Side-chain edits in a helical minibinder against 8-oxo-dGTP diphosphatase

The starting design is a 68-residue minibinder whose two helices, joined by a short loop, lie across a largely hydrophobic stretch of sheet on 8-oxo-dGTP diphosphatase. All structures and outcomes here come from computational prediction, and real binding may differ.

Target sequence: MTKPMVLVAAAALIDPDGRVLICQRPEGKQLAGLWEFPGGKVEPGETPEACLIRELDEELGIRVTKSCLASFVFASHEYESFHLLMPLYLIRRWEGRVTAREHKAIAWVKPVKLADYEMPPADAPLVAWLRDFV

Starting binder sequence: SEDEKKLKLMLKMMANNEKQMKTVRKKAKENGMSDEEIKQIERILKQFKESKKKRMKKLKKRIKRRKQ

Structure prediction before any mutation:
Amino acid sequence: MTKPMVLVAAAALIDPDGRVLICQRPEGKQLAGLWEFPGGKVEPGETPEACLIRELDEELGIRVTKSCLASFVFASHEYESFHLLMPLYLIRRWEGRVTAREHKAIAWVKPVKLADYEMPPADAPLVAWLRDFV
Amino acid sequence: SEDEKKLKLMLKMMANNEKQMKTVRKKAKENGMSDEEIKQIERILKQFKESKKKRMKKLKKRIKRRKQ
């Protein structure tokens, strides 16, 4: 038996004050209550960019132009039952007001404070990159 | 300097991407991923690598100007 590969596209939304958006996983899901970067599983025939544009509209009620997605870092994490690949994009421009439509909560957090939030194993290493880069 | 710190960080990011790319290619063959799925993953890694190369070039120019 082989371990499936799962591709998840994720975004770090950065506001004019340099705060990064993180979203709290809803109850009833695996890792409920942990904080994550918004995004979702890339579907067959879908690019990560298209996935993010779709997911950010669904999850947060915002519209993002493809040209505003900036490639940043790529997380690769081996879980017991699957291998996760998670490209993280930086986004500094969007249309609409960020609203928590699917998450338990959202928070705008200075990069140096991101480590105060409990995150999944795949997301946690990205905090260090953001803190040092943004 | 902050630019030198960012350059060092981006070199580390690139090394991490190359290591993960090797692992991904190996696992994709072992897991029987379609050619299209592998192609998509390679496009992503290339995109991320090219983005870092471009920013590193800009940082190197800024560092050089500051030393003049």

On the binder's first helix, L9, M10, K12 and M13 gather around W129 and F133 of the target's C-terminal helix. Further along, binder V24 meets target L85, and binder K27 forms a salt bridge with target E78. M33, in the binder's loop, rests against target M5. The second helix lays I41, I44, L45 and F48 on the sheet, while its R43 and Q47 make polar contacts with target E49. Each design below is made from, and compared with, the best design so far.

The first design, M10R, ranks about the same as the start. In the binder's first helix, arginine keeps methionine's contact with target F133 and adds a hydrogen bond to the backbone of D132. Nearby, binder M14 gains contact with target W129 and F133, but binder L9 loses D132 and F133. The gains and losses may cancel, and the edit is not kept.

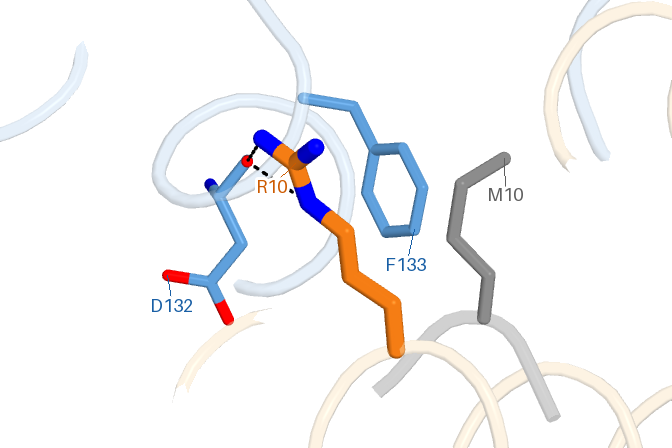
M10R beside target D132 and F133, with the old binder laid onto the new pose, the old side chain gray, the new one orange and the target's residues blue. Each close-up shows one of several predicted models, with close polar atoms joined by dashes; only those that persist from model to model count as bonds in the text.

With N16M/Q40I, predicted affinity is essentially unchanged. Methionine reaches target W129 from a first-helix position that had no stable contact. On the second helix, isoleucine gives up glutamine's hydrogen bond to the backbone of target E46 and its contact with P48, and only grazes L7. One edit may offset the other, and neither is retained.

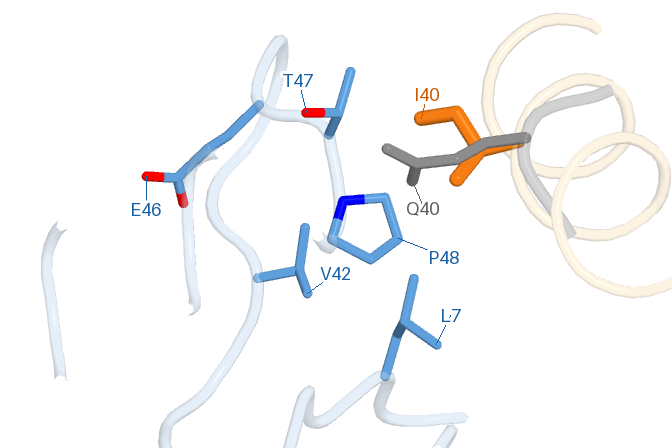
Q40I with target L7, E46 and P48.

L9F/Q20K also leaves the ranking level. Phenylalanine meets the same target residues as leucine, W129, D132 and F133. Binder Q20 only skimmed the sheet, whereas lysine lies against target F74 and hydrogen-bonds to its backbone, and binder M21 joins it at F74. These extra contacts bring no predicted benefit, so the start remains the best design so far.

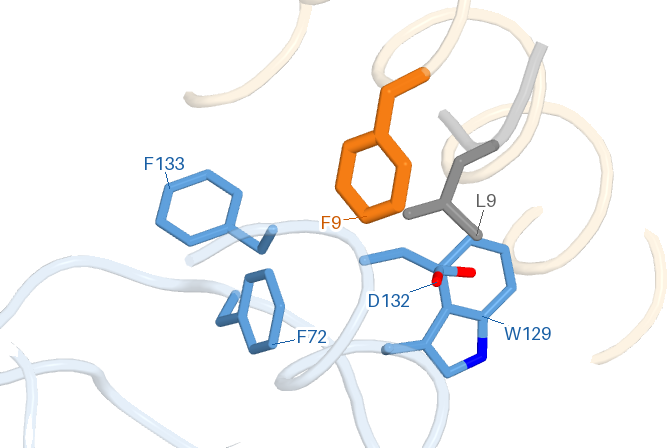
L9F beside target W129, D132 and F133.

The design K27R/I41L is about as likely to bind as the start, by the model, and is set aside. Arginine preserves lysine's salt bridge to target E78 and its contact with H83, as might be expected of another long, positive side chain. Leucine at 41 touches target L85 more lightly than isoleucine did, with no evident cost to the pair.

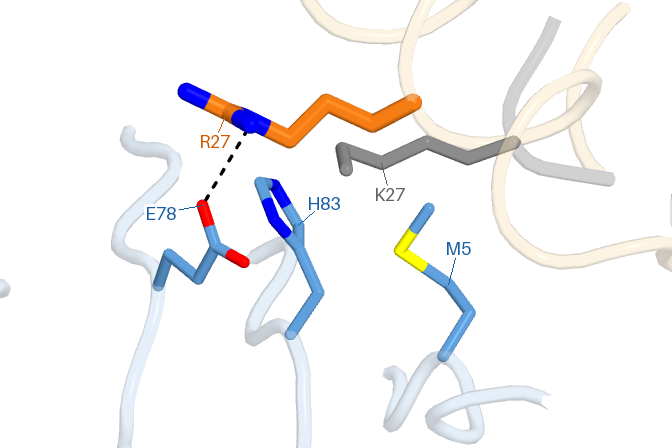
K27R with target M5, E78 and H83.

For K12W/F48H, predicted affinity falls, and both edits are dropped. Tryptophan fails to keep the contact that lysine made with target W129. Histidine, in the middle of the second helix, stays on target S71 through F74 and P87 and hydrogen-bonds to the backbone of V73, but loses L88 and Y89. A polar ring may suit this hydrophobic surface poorly, though either edit could be responsible.

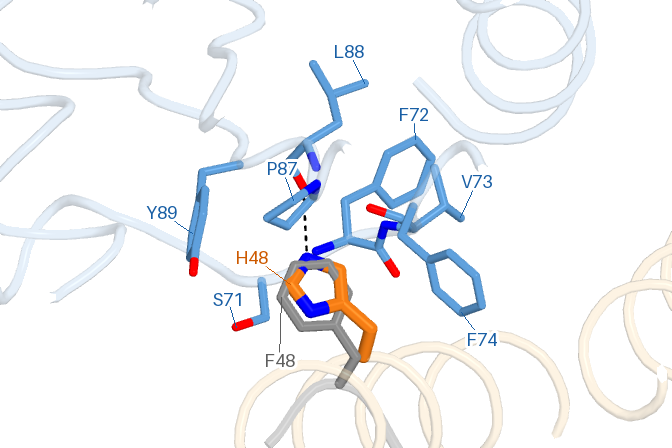
F48H among target S71 through F74 and P87 through Y89.

M10F/R55K ranks better and becomes the best design so far. Phenylalanine takes over methionine's contact with target F133, placing one aromatic ring against another. Lysine, on the second helix, leaves the contact that arginine had with F133 and just brushes target S71. A better fit around F133 is a plausible explanation, but the two contributions cannot be separated.

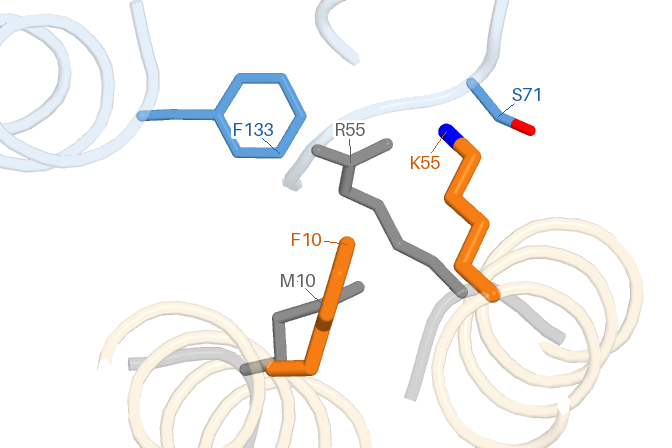
M10F and R55K with target S71 and F133.

Predicted affinity decreases with L9A/F48Y, which is not carried forward. Alanine is too short to maintain leucine's contacts with target W129, D132 and F133. Tyrosine retains only V73 and F74 from the broad patch that phenylalanine covered, perhaps because its hydroxyl is hard to accommodate there. Both helices lose hydrophobic contact, and the cost could come from either.

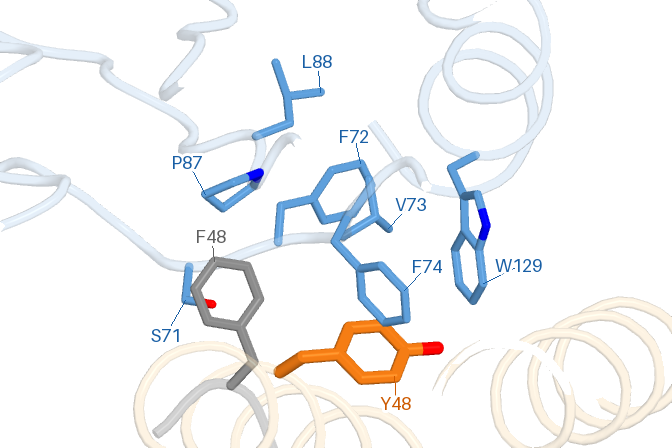
F48Y with target V73, F74 and their neighbours, including P87 and W129.

The design K12V/Q47G is less likely to bind, by the model, and is discarded. Valine still touches target W129, as lysine did, while glycine removes the hydrogen bond from binder position 47 to target E49. Both new residues also favor helices less than those they replace, so the decline need not arise from the lost bond.

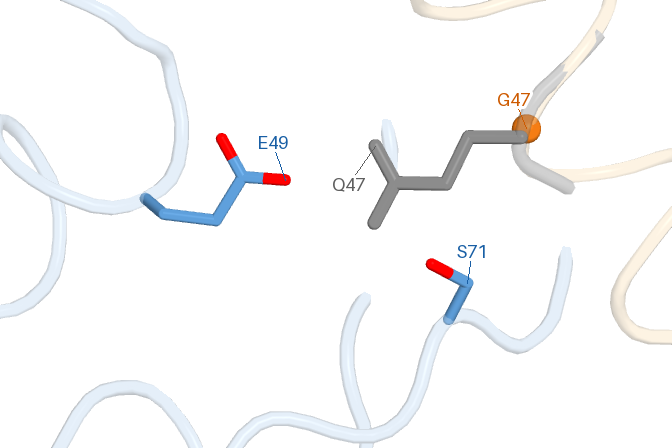
Q47G near target E49 and S71.

Q40S makes no appreciable difference to the ranking and is not kept. The shorter serine loses glutamine's hydrogen bond to the backbone of target E46 and finds no lasting partner. As the edit is made alone, it suggests that this bond contributes little, in keeping with the earlier tolerance of isoleucine here.

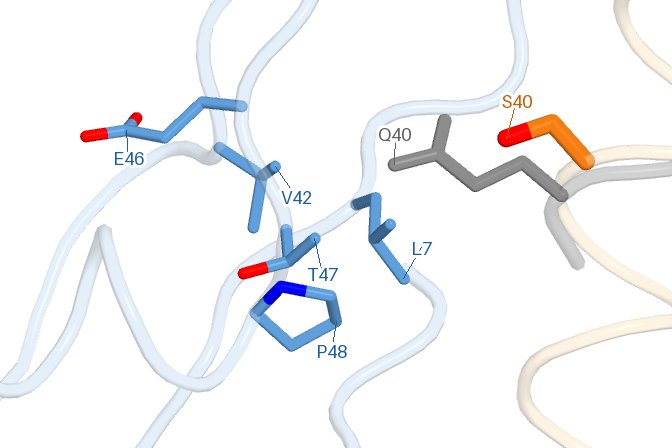
Q40S beside target E46, T47 and P48.

Under Q47G/K52L, predicted affinity holds steady, and the best design so far stands. The second helix loses its hydrogen bonds from Q47 to target E49 and from K52 to the backbone of target F72, and binder Q40 lets go of E46. These bonds appear dispensable, probably because water can satisfy exposed polar groups about as well. The result also casts some suspicion on K12V in the earlier pairing with Q47G.

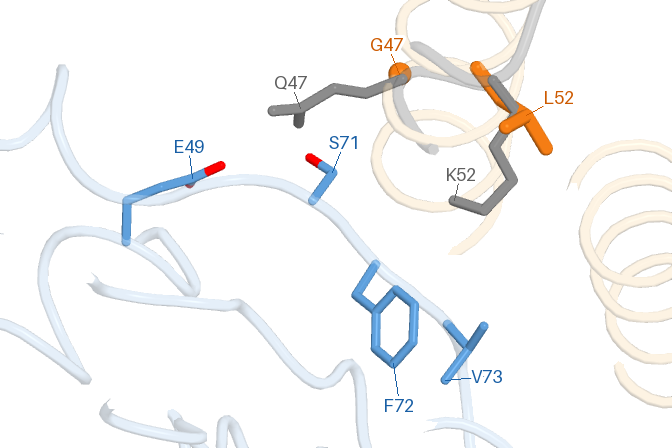
Q47G and K52L with target E49, S71, F72 and V73.

With F48V, predicted affinity rises, and this becomes the best design so far. Valine keeps contact with target F72, V73 and F74 but no longer reaches S71, P87, L88 or Y89. Elsewhere, binder Q40 gains contact with target P48, and binder R43 comes near the like-charged target K66. The contacts alone do not explain the gain. A compact nonpolar side chain may let the helix settle more comfortably than a ring does, which would also fit the histidine and tyrosine designs.

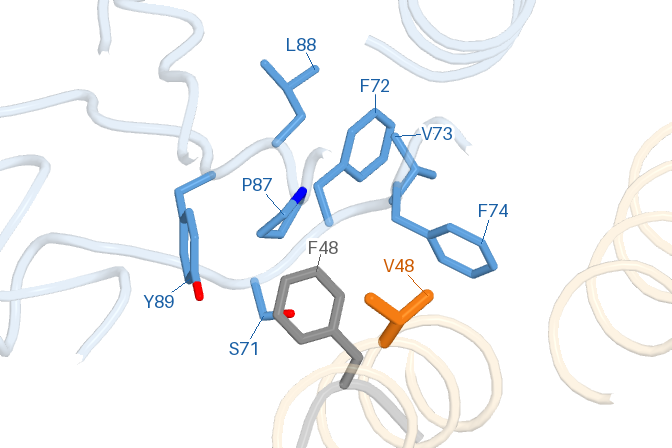
F48V against target F72, V73 and F74, with P87 through Y89 also drawn.

L45F ranks far worse and is rejected. Leucine on the second helix rested against target F74, whereas phenylalanine makes no stable contact. The first helix changes its contacts too: binder K6, F10 and M13 lose target F133, W129 and A128 respectively, while L9 and K12 gain W129 and M13 gains F72. Such distant changes suggest that, in this design, the larger ring disturbs the seating of the whole binder.

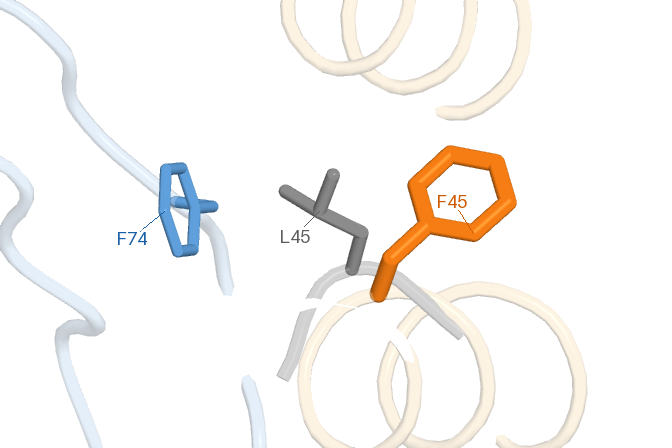
L45F and target F74.

Predicted affinity increases with N17S/N31A, and both edits are carried forward. Serine touches target F74 more lightly than asparagine did. At the end of the first helix, alanine exchanges a hydrogen bond to the backbone of target K3 for nonpolar contact with P4. Binder R43 also no longer sits close to target K66. Reduced crowding, alanine's preference for helices or relief of charge repulsion could each help, and neither edit can be credited alone.

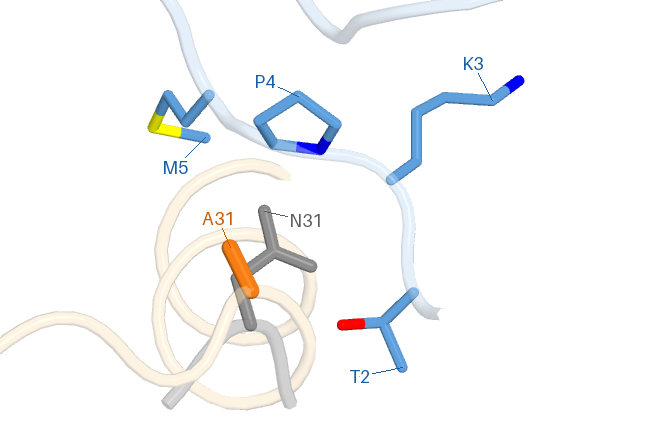
N31A beside target T2, K3, P4 and M5.

D35Q/K52L ranks level with this new best design so far and is not adopted. Position 35, at the start of the second helix, has no stable target contact with either side chain. K52 now lies against target W129, and leucine does the same, so the charge seems unnecessary there. New contacts from binder V24 to target M5 and from binder S51 to target F72 bring no clear advantage.

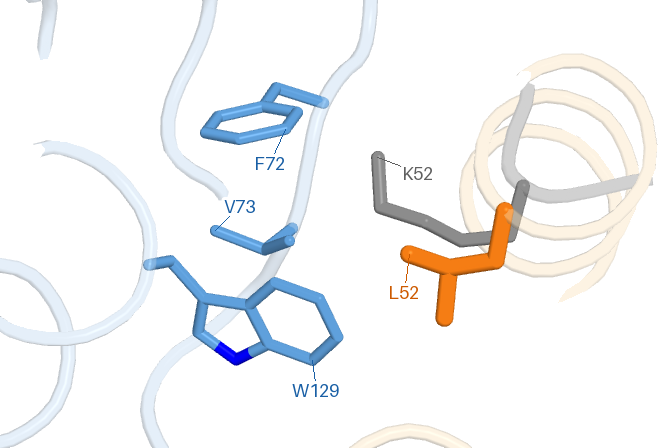
K52L with target F72, V73 and W129.

Made on its own, Q47G leaves predicted affinity much as it was, and glutamine stays. The hydrogen bond to target E49 disappears again, and glycine makes only slight contact with S71. This is the most direct evidence that the binder can do without that bond.

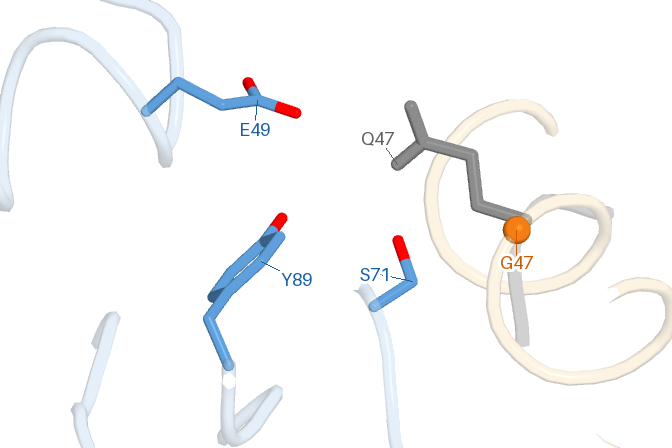
Q47G with target E49, S71 and Y89.

M13L is neither more nor less likely to bind, by the model, and is not kept. Leucine reproduces methionine's contacts with target A128, W129 and F133. This first-helix site seems equally well served by either medium-sized hydrophobic side chain.

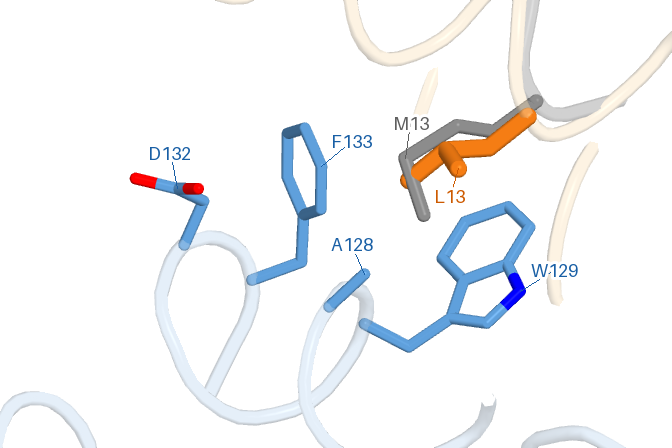
M13L against target A128, W129 and F133.

The ranking scarcely moves with V24T/L45F, so the best design so far is unchanged. Threonine, similar in shape to valine, keeps target L85, adds M5 and uses its hydroxyl to hydrogen-bond to S76. Phenylalanine at 45 this time maintains leucine's contact with target F74. Threonine may be compensating for the ring, but the binder has also gained N17S/N31A since L45F was tried alone.

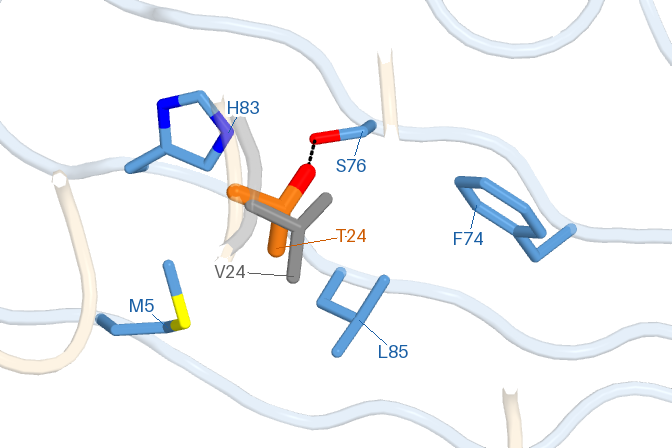
V24T with target M5, S76 and L85.

With Q20I/M33E, predicted affinity falls sharply, and the pair is rejected. Isoleucine keeps glutamine's contact with target F74 and adds L85, but glutamate in the binder's loop loses methionine's contact with target M5. Binder F10 also leaves target W129 and F133, as the first helix rearranges its contacts much as it did with L45F alone. Replacing a hydrophobic loop contact with a charge is a plausible cause, although the branched isoleucine could also be displacing the helix.

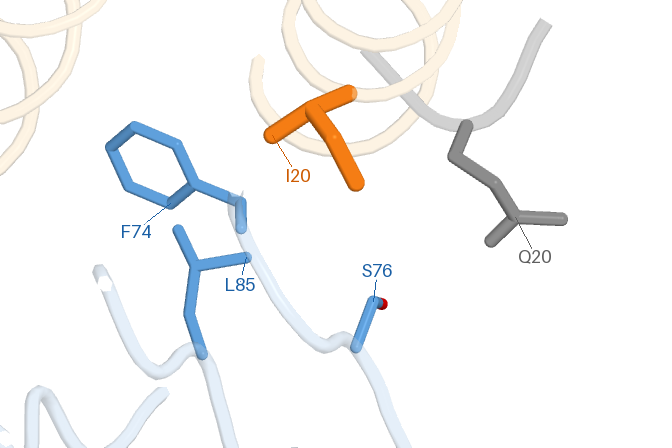
Q20I with target F74, S76 and L85.

E30D/L45F ranks worse and is not retained. Binder position 30 keeps its backbone hydrogen bond to target T2, and phenylalanine at 45 still meets F74. Binder A31 loses target P4, while V24 gains M5. Aspartate, a poorer helix former than glutamate, may unsettle the end of the first helix, or the ring may carry a cost of its own. None of the designs containing L45F improves on leucine.

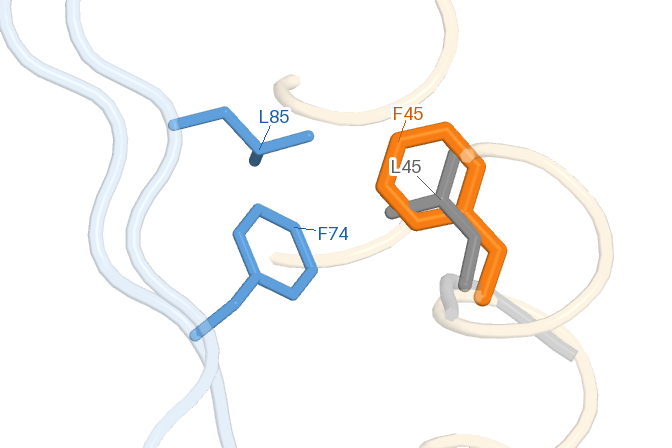
L45F with target F74 and L85.

The best design overall carries M10F/N17S/N31A/F48V/R55K and ranks far better than the start, with a confidently predicted interface. In it, binder F10 contacts both W129 and F133 of the target, and K55 hydrogen-bonds to the backbone of F133.

Final binder sequence: SEDEKKLKLFLKMMANSEKQMKTVRKKAKEAGMSDEEIKQIERILKQVKESKKKKMKKLKKRIKRRKQ

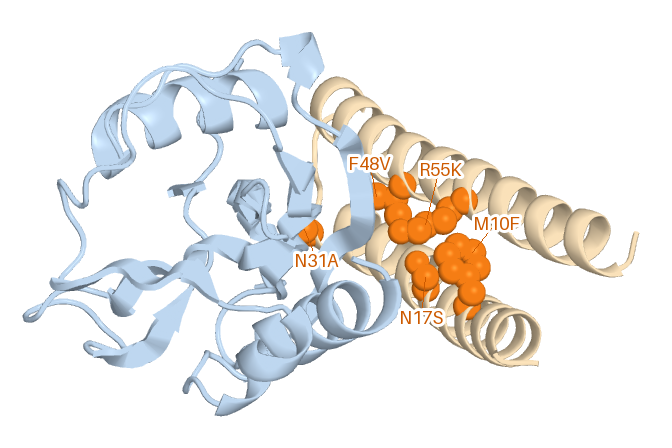
The final complex, with the target pale blue, the binder pale orange and the side chains that differ from the start as orange spheres.

The predictions favor a binder that covers two hydrophobic areas of this target. Around target W129 and F133, binder positions 9, 10 and 13 suit substantial nonpolar side chains: leucine or phenylalanine at 9, phenylalanine at 10 (which arrived together with K55), and methionine or leucine at 13. On the sheet around target F74, L85 and P87, the favored side chains are aliphatic, with valine at 48, leucine at 45, and V24, I41 and I44 alongside. Near the target's N-terminus, the favored design keeps M33 against target M5 and has alanine at 31, introduced with serine at 17.

At the polar margins, lysine or arginine at binder position 27 pairs with target E78. The salt bridge from binder R43 to target E49 is retained but untested, and the hydrogen bonds from binder positions 40, 47 and 52 appear optional. The predictions argue against rings at 48 and, in most settings tried, at 45. With less certainty, because these edits came in pairs, they also disfavor alanine at 9, tryptophan or valine at 12, aspartate at 30, and isoleucine at 20 combined with glutamate at 33. Overall they favor nonpolar side chains sized to fit the surface over added bulk or extra hydrogen bonds.